A binder for this site on the CinA C-terminal domain-containing protein from Bacteroidota faces a mixed surface. Strands and helices present charged, polar and hydrophobic side chains close together, and any polar group that the binder buries needs a partner to replace the water it loses.

The target sequence is: MEFQKNLLEYISQSLMTADETISVVESVTSGCLQLAFSQMPNASLFYKGGITTYTMAEKVRLLNVDPDEAEECDCVSENIAETMALNVARLFESDWSIATTGYCTPIRNSSYKIFAYFSFAYKGEIVLTKKLELHPKTQALNAQLYYTEFILGCFKSEINQLLILK

The binder is a nanobody (VHH), with the starting sequence: QVQLVESGGGLVQPGGSLRLSCAASGFTFKNKKMNWVRQPPGKGLEWVSGILSVGNKKTYADSVEGRFTIIRDNDKKMVYLQMTSLKTEDTAVYYCARYHSSSDGSLFRHEGQGTQVTVSS

The two are predicted to dock like this:
């Protein structure tokens, strides 16, 4: 499984130059984002680690997601992704974080759509939250990989804006 | 329901000044990056400026750096854009946003109606 080398190198160099760290929390991408960060050059200097909170119970227990809100939206909403991002950064004591929650298969709870929310936090502040919807015939692994590459591309853009532009 | 309401636009001569306001409601304001984007006549949306609460970090597009200042007031849930030394090229509808279009050309969704700024002799 291979991600764009130039994208990974850019993120690595940007985080090292800023002397900043990152953690991740996944649900729907189920380790793909963690894998991508571990493939980055010099990952041990900036990548503090990540977790996959696959079920509602673990999002509640590990990341203090509100259980009533989670039940109402099946753990898939803008606010849930933001809560996950803020709290994984606290858990790992990282400057940055990325969170994902969503669907890689069309099911009744998703109204037979495939979509995910992702969120970036920086020093306790949400810098981006976005919904990405895919064609419902997309195979689940391809959905996970596409979410992961799209998220990394958006992350490159936000790092560039916040760490390079003034 | 999320609402962003822009105001303060108008007609101004080159070299003039304006201050735009954005009133936010329906979301947790103080922990979100806020942005100004603009749409010049007949063109697509372009990012103008962004502001974080943490460290009072402000960022600007090259075309406006040194002339525009972004300001936020978390207590009032307001974002401002102080514009000075206005040029005809600054003519656009200005929107505030929680998210601007990313580098991948993905969706920008303006959530307000925007405010028209016209810089003309």
């Amino acid at each position: 499984m291979e991600f764009q080398k130039n994208l990974l190198e850019y993120i690595s160099q940007s985080l090292m130059t800023a002397d900043e760290t990152i953690s991740v929390v996944e649900s729907v991408t189920s380790g793909c984002l963690q894998l991508a960060f571990s493939q980055m050059p010099n990952a041990s200097l900036f990548y503090k680690g990540g977790i996959t909170t696959y079920t509602m119970a673990e999002k509640v227990r590990l990341l203090n997601v509100d259980p009533d809100e989670a039940e109402e939206c099946d753990c898939v909403s803008e606010n849930i992704a933001e809560t996950m991002a803020l709290n994984v950064a606290r858990l790992f004591e990282s400057d940055w974080s990325i969170a994902t929650t969503g669907y890689c298969t069309p099911i009744r709870n998703s109204s037979y759509k495939i979509f995910a929310y992702f969120s970036f936090a920086y020093k306790g502040e949400i810098v981006l939250t976005k919904k990405l919807e895919l064609h419902p015939k997309t195979q689940a692994l391809n959905a996970q990989l596409y979410y992961t590459e799209f998220i990394l591309g958006c992350f490159k853009s936000e790092i560039n804006q916040l760490l390079i532009l003034k | 329901q999320v609402q962003l309401v822009e105001s303060g636009g108008g007609l101004v001569q080159p070299g003039g000044s304006l201050r735009l306001s954005c009133a936010a409601s329906g979301f947790t304001f103080k922990n979100k990056k806020m942005n100004w984007v603009r749409q010049p006549p007949g063109k697509g949306l372009e990012w103008v400026s962004g502001i974080l609460s943490v460290g009072n970090k402000k960022t600007y597009a090259d075309s406006v750096e040194g002339r525009f200042t972004i300001i936020r007031d978390n207590d009032k849930k307001m974002v401002y854009l102080q514009m000075t030394s206005l040029k005809t090229e600054d003519t656009a509808v200005y929107y505030c946003a929680r998210y601007h279009s990313s580098s991948d050309g993905s969706l920008f969704r303006h959530e307000g109606q925007g405010t028209q700024v016209t810089v003309s002799s």

Numbering runs sequentially along each chain and follows no antibody scheme. Nothing here has been measured: all structures and effects on binding are computed predictions.

In the starting model, binder N31 and K33 pair backbone to backbone with the target strand at I126. Binder K32, K33 and R98 form salt bridges with target E82, E158 and E78, respectively. Each variant is built on the running best and compared with it.

## Variant 1: S103F + L107S

Introduced into this binder, S103F + L107S is a predicted improvement for binding. Serine 103 only grazes target G153 and S157, whereas phenylalanine lies against F150, G153 and C154 on the target helix. Glycine's lack of a side chain plausibly leaves room for the ring. Position 107 stays marginal to target K130. Elsewhere, binder R109 gains a salt bridge to target E78, and binder H100 loses its hydrogen bond to target Q161. Neither replacement is tested alone, and both are carried forward.

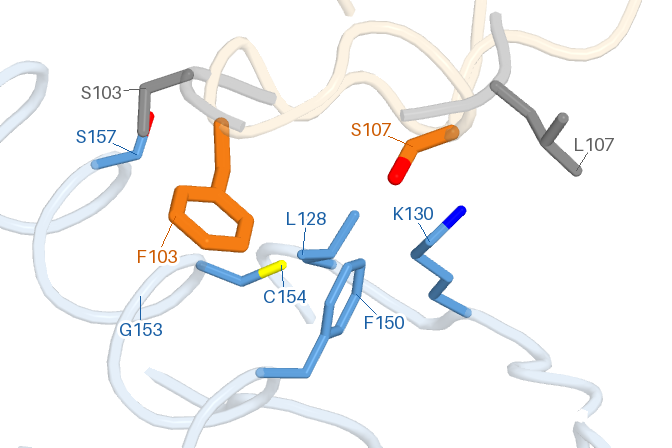
S103F + L107S near target K130, F150, G153 and C154, with old side chains gray, new ones orange and target residues blue. Throughout, dashed lines are the polar contacts of just the one model drawn; a bond that most other predictions lack is treated as absent in the text.

## Variant 2: V54L + S107R + R109K

It seems that V54L + S107R + R109K, placed in the running best, is highly unfavorable to predicted binding. Binder V54 had fitted against target Y122, K123 and E125, and binder R109 had paired with target E78. Leucine may crowd its site, or arginine 107 may repel target K130, but the variant has no reliable pose in which to check either idea.

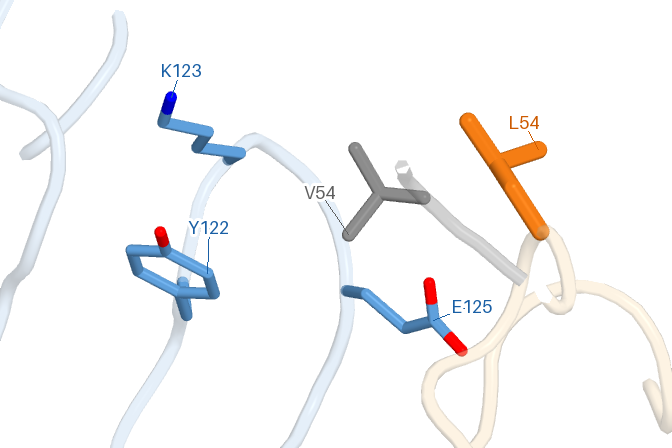
V54L laid onto the earlier pose, beside target Y122, K123 and E125.

## Variant 3: L52I + F103D

L52I + F103D likely makes a poorer binder than the running best. Isoleucine 52 keeps contact with target Y122 and L162 but gives up E125. Aspartate 103 finds no steady partner, and binder D104 loses contact with target F150. A short carboxylate probably suits the hydrophobic helix patch poorly, although either replacement may contribute.

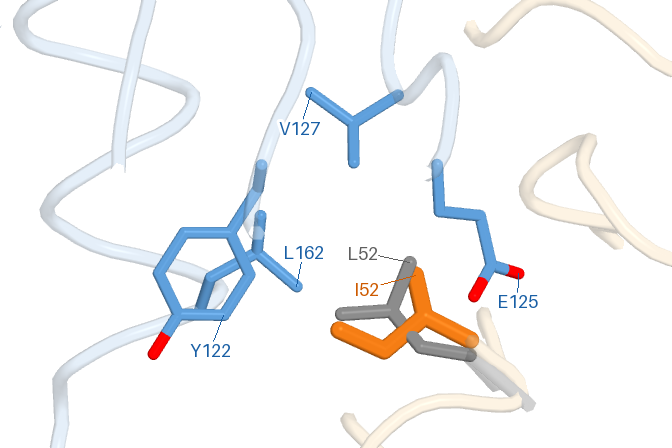
L52I among target Y122, E125, V127 and L162.

## Variant 4: S53D + R98Y + S106G

With S53D + R98Y + S106G, the binder is predicted to rank far below the running best. Its placement is uncertain, so only the old contacts offer clues. Tyrosine cannot reproduce the salt bridge from binder R98 to target E78. Aspartate may be repelled by target E125, with which binder S53 had made a backbone hydrogen bond. Binder S106 had merely brushed target K130.

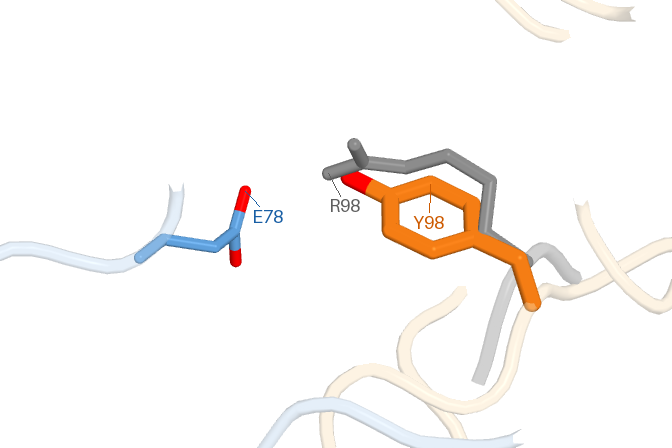
R98Y laid onto the earlier pose, beside target E78.

## Variant 5: Y99V

Introduced alone, Y99V is a large predicted setback for binding. The tyrosine hydrogen-bonds to target E82 and rests on L128 and T129, while the valine variant yields no trustworthy complex. Valine's short, nonpolar side chain cannot form a hydrogen bond, which may matter beside the target's acids.

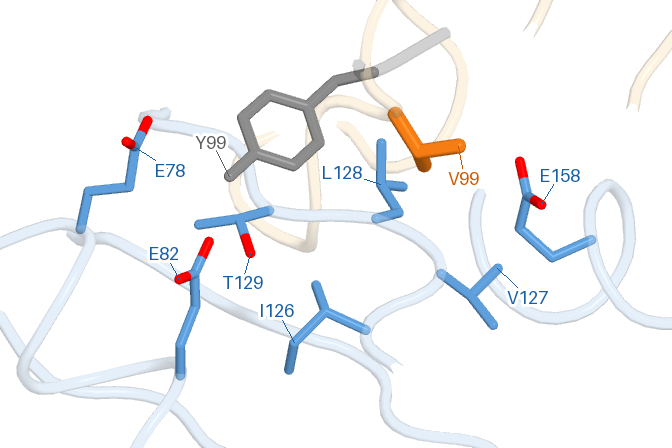
Y99V laid onto the earlier pose, near target E78, E82, L128 and T129.

## Variant 6: Y99K + H100Y + F103M

Placed in the running best, Y99K + H100Y + F103M appears strongly unfavorable to modelled binding. It removes the rings that meet target E82, L128 and T129 from position 99, and F150, G153 and C154 from position 103. Binder H100 had only skimmed target L128 and E158. No dependable pose emerges, and the loss cannot be assigned to any one replacement.

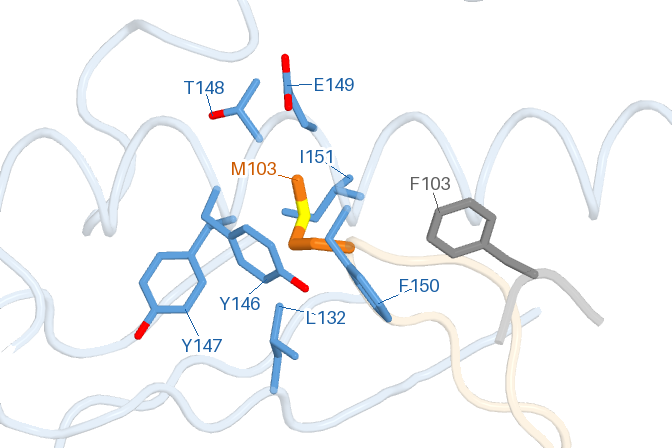
F103M laid onto the earlier pose, with target L132 and Y146 through I151.

## Variant 7: N31I + K33Y + S102T

N31I + K33Y + S102T is expected to give a far poorer binder than the running best. Binder K33 had combined backbone pairing with packing against target V127, a salt bridge to E158 and a hydrogen bond to Q161. A bulky, neutral tyrosine is unlikely to do all this. The bonds from binder N31 to target I126 and binder S102 to target S157 may also suffer, but the new geometry is unresolved.

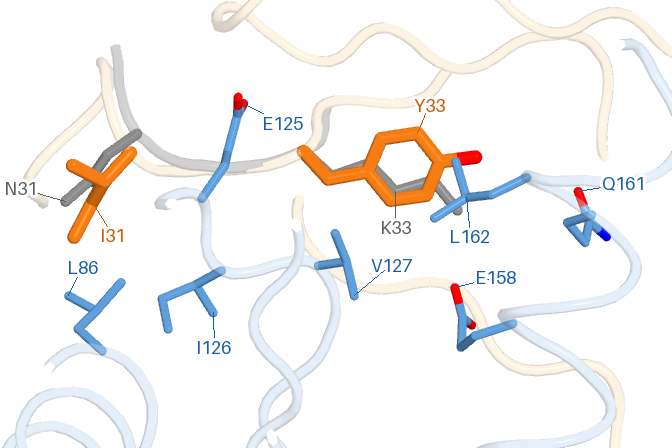
K33Y and N31I near target I126, V127, E158 and Q161.

## Variant 8: T59V + H100Y + D104Y

With T59V + H100Y + D104Y, the binder likely ranks far above the running best. Valine 59 meets target Q161 and L162 as threonine did, with a methyl in place of the hydroxyl. Tyrosine 100, like histidine, hardly reaches target L128 and E158. Position 104 extends its packing from target F150 to K130 and C154 as well. Binder K33 gains contact with target L162, while binder R109 loses its bridge to target E78. These contacts cannot apportion the credit, and all three replacements are carried forward.

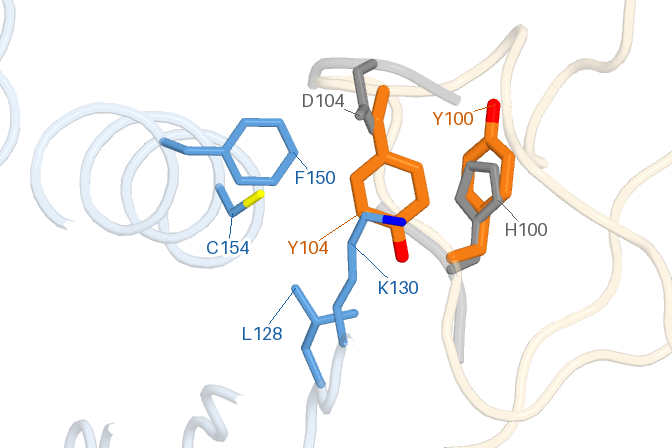
D104Y and H100Y near target L128, K130, F150 and C154.

## Variant 9: V59T

Introduced into this binder, the reversion V59T is a large setback for computed binding. Valine had sat against target Q161 and L162, and with threonine the model cannot place the binder reliably. Burying a hydroxyl beside leucine may be costly. Earlier designs dock with T59, however, so the effect seems to depend on context, and the contacts do not explain its size.

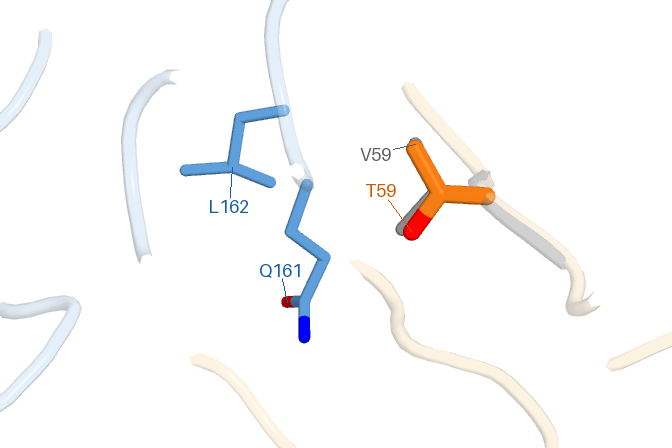
V59T laid onto the earlier pose, beside target Q161 and L162.

## Variant 10: S102P + F103N + Y104Q

It seems that S102P + F103N + Y104Q is unfavorable to predicted binding. Proline 102 trades a hydrogen bond to target S157 for packing. Asparagine 103 bonds to the backbone of target G153 and touches C154, but loses F150. Glutamine 104 retains only a glancing contact with target F150. The new polar contact apparently fails to repay the losses along the helix.

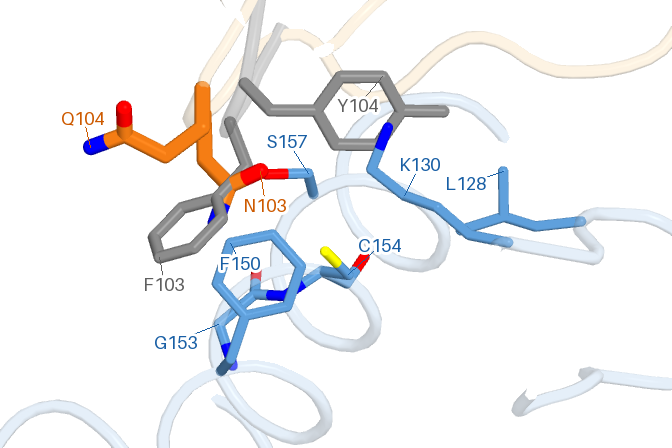
F103N and Y104Q near target K130, F150, G153 and C154.

## Variant 11: R98N

R98N likely makes a far poorer binder than the running best. Short, neutral asparagine loses the salt bridge to target E78 and finds no lasting substitute. Binder K32 also loses its packing against target I126, and binder Y99 its hydrogen bond to target E82. The bridge may therefore help to hold neighboring residues in place.

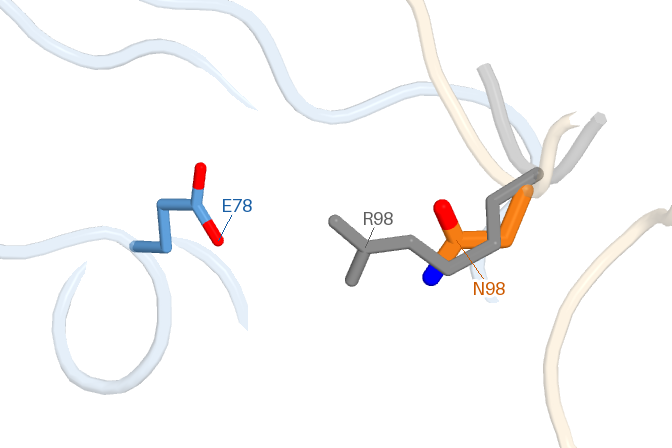
R98N beside target E78.

## Variant 12: K32L + R98Y + Y99Q

With K32L + R98Y + Y99Q, the binder is expected to rank far below the running best. The positive charges facing target E82 and E78 disappear, along with the ring that lay on target I126, L128 and T129. Lost charge pairing is a reasonable explanation, given R98N, but no convincing pose is available to support it.

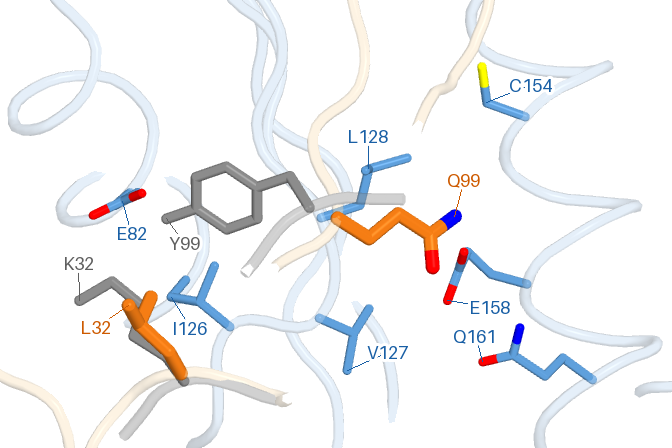
Y99Q and K32L laid onto the earlier pose, near target E82, I126 and L128.

## Variant 13: S53N + V54Y

Introduced together, S53N + V54Y is a large predicted setback for binding. Both original residues make backbone hydrogen bonds with target E125, whereas the variant's position is uncertain. Backbone bonds depend on loop shape, so larger side chains could disrupt them by displacing the loop.

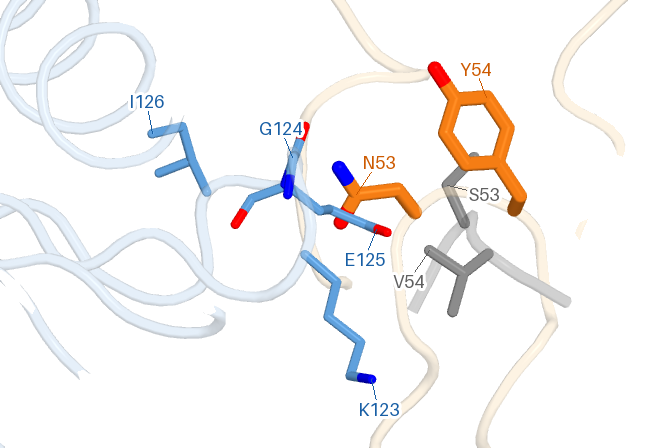
V54Y and S53N laid onto the earlier pose, beside target K123 through I126.

## Variant 14: Y104G

Placed in the running best, Y104G seems inconsequential for predicted binding. Glycine gives up the packing against target K130, F150 and C154, keeping only a faint touch on F150. The ring thus appears to add little net benefit, and is unlikely by itself to explain the gain in variant 8. The running best retains Y104.

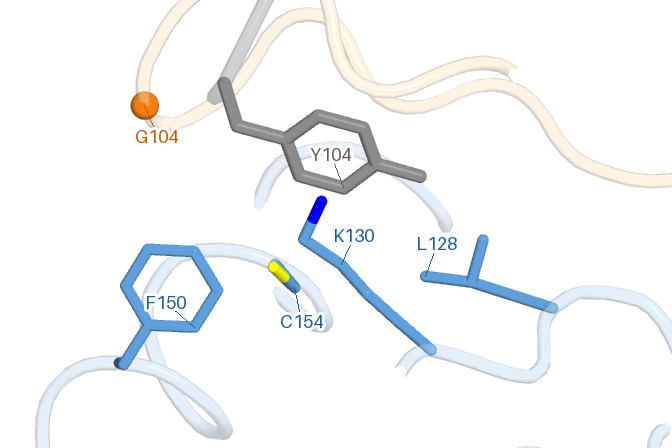
Y104G near target L128, K130, F150 and C154.

## Variant 15: R98K + Y104I

R98K + Y104I gives a binder likely on par with the running best. Lysine preserves the salt bridge to target E78, suggesting that position 98 needs reach and positive charge more than arginine itself. Isoleucine 104 makes no persistent contact, consistent with the tolerance of glycine there, and binder S102 loses its hydrogen bond to target S157. Neither replacement is kept.

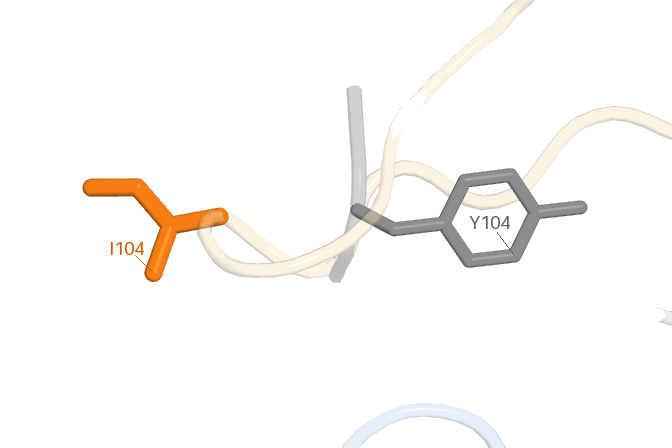
Y104I, with the old binder laid onto the new pose and no target residue close enough to draw.

## Variant 16: Y99N

With Y99N, the binder is predicted to rank above the running best. Tyrosine had hydrogen-bonded to target E82 and covered I126, L128 and T129. Asparagine still touches target T129, but now hydrogen-bonds to its backbone and to target E78. Well-placed polar groups seem to matter more here than bulk: valine has none, while lysine and glutamine, tried only in combinations, may hold theirs at the wrong distance. Y99N is kept.

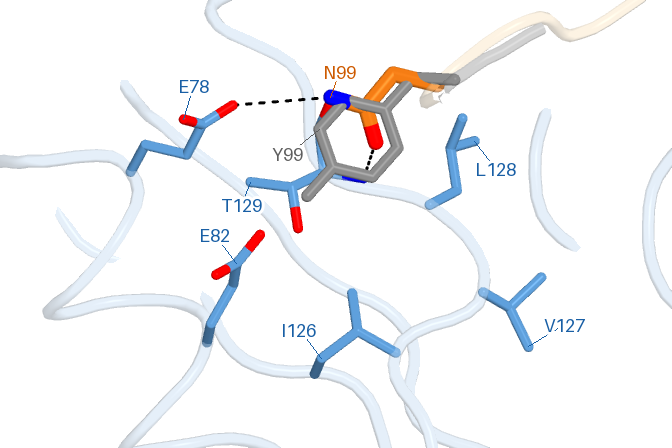
Y99N near target E78, E82, L128 and T129.

## What this target wants from a binder

The overall best is variant 16, which carries T59V + Y99N + H100Y + S103F + D104Y + L107S. It is predicted to bind far better than the starting design, and its interface is modelled with confidence.

Its sequence is: QVQLVESGGGLVQPGGSLRLSCAASGFTFKNKKMNWVRQPPGKGLEWVSGILSVGNKKVYADSVEGRFTIIRDNDKKMVYLQMTSLKTEDTAVYYCARNYSSFYGSSFRHEGQGTQVTVSS

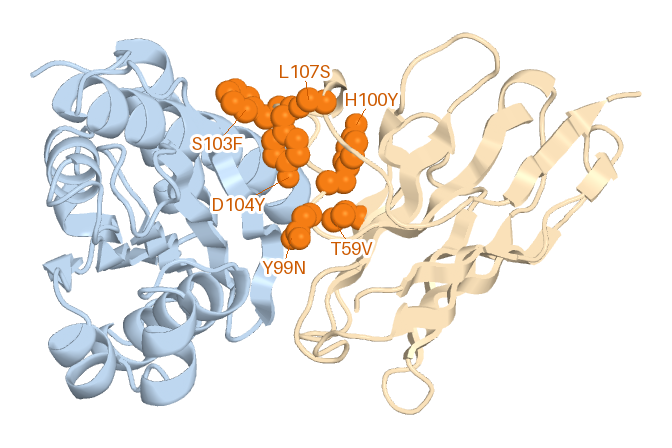
The final complex, with the target pale blue, the binder pale orange and side chains that differ from the start as orange spheres.

The predictions favor a binder that follows the target strand, with backbone bonds from binder N31 and K33 to target I126, and from binder S53 and V54 to target E125. Around these, they favor long, positive side chains at positions 32, 33 and 98, facing target E82, E158 and E78. The evidence is clearest at 98, where arginine or lysine serves. At 99, they prefer asparagine, whose short amide links target E78 and T129.

They also favor nonpolar contacts, with valine 59 against target Q161 and L162, and phenylalanine 103 over target F150, G153 and C154, although 103 is only ever changed alongside other positions. Position 104 is permissive despite its contacts, and the separate contributions of 100 and 107 remain unknown.

The clearest predicted penalties come from removing the charge at 98, placing valine at 99 and restoring threonine at 59. Combined replacements also argue, less directly, against enlarging 53 and 54, neutralizing 32 or 33, and giving up the ring at 103.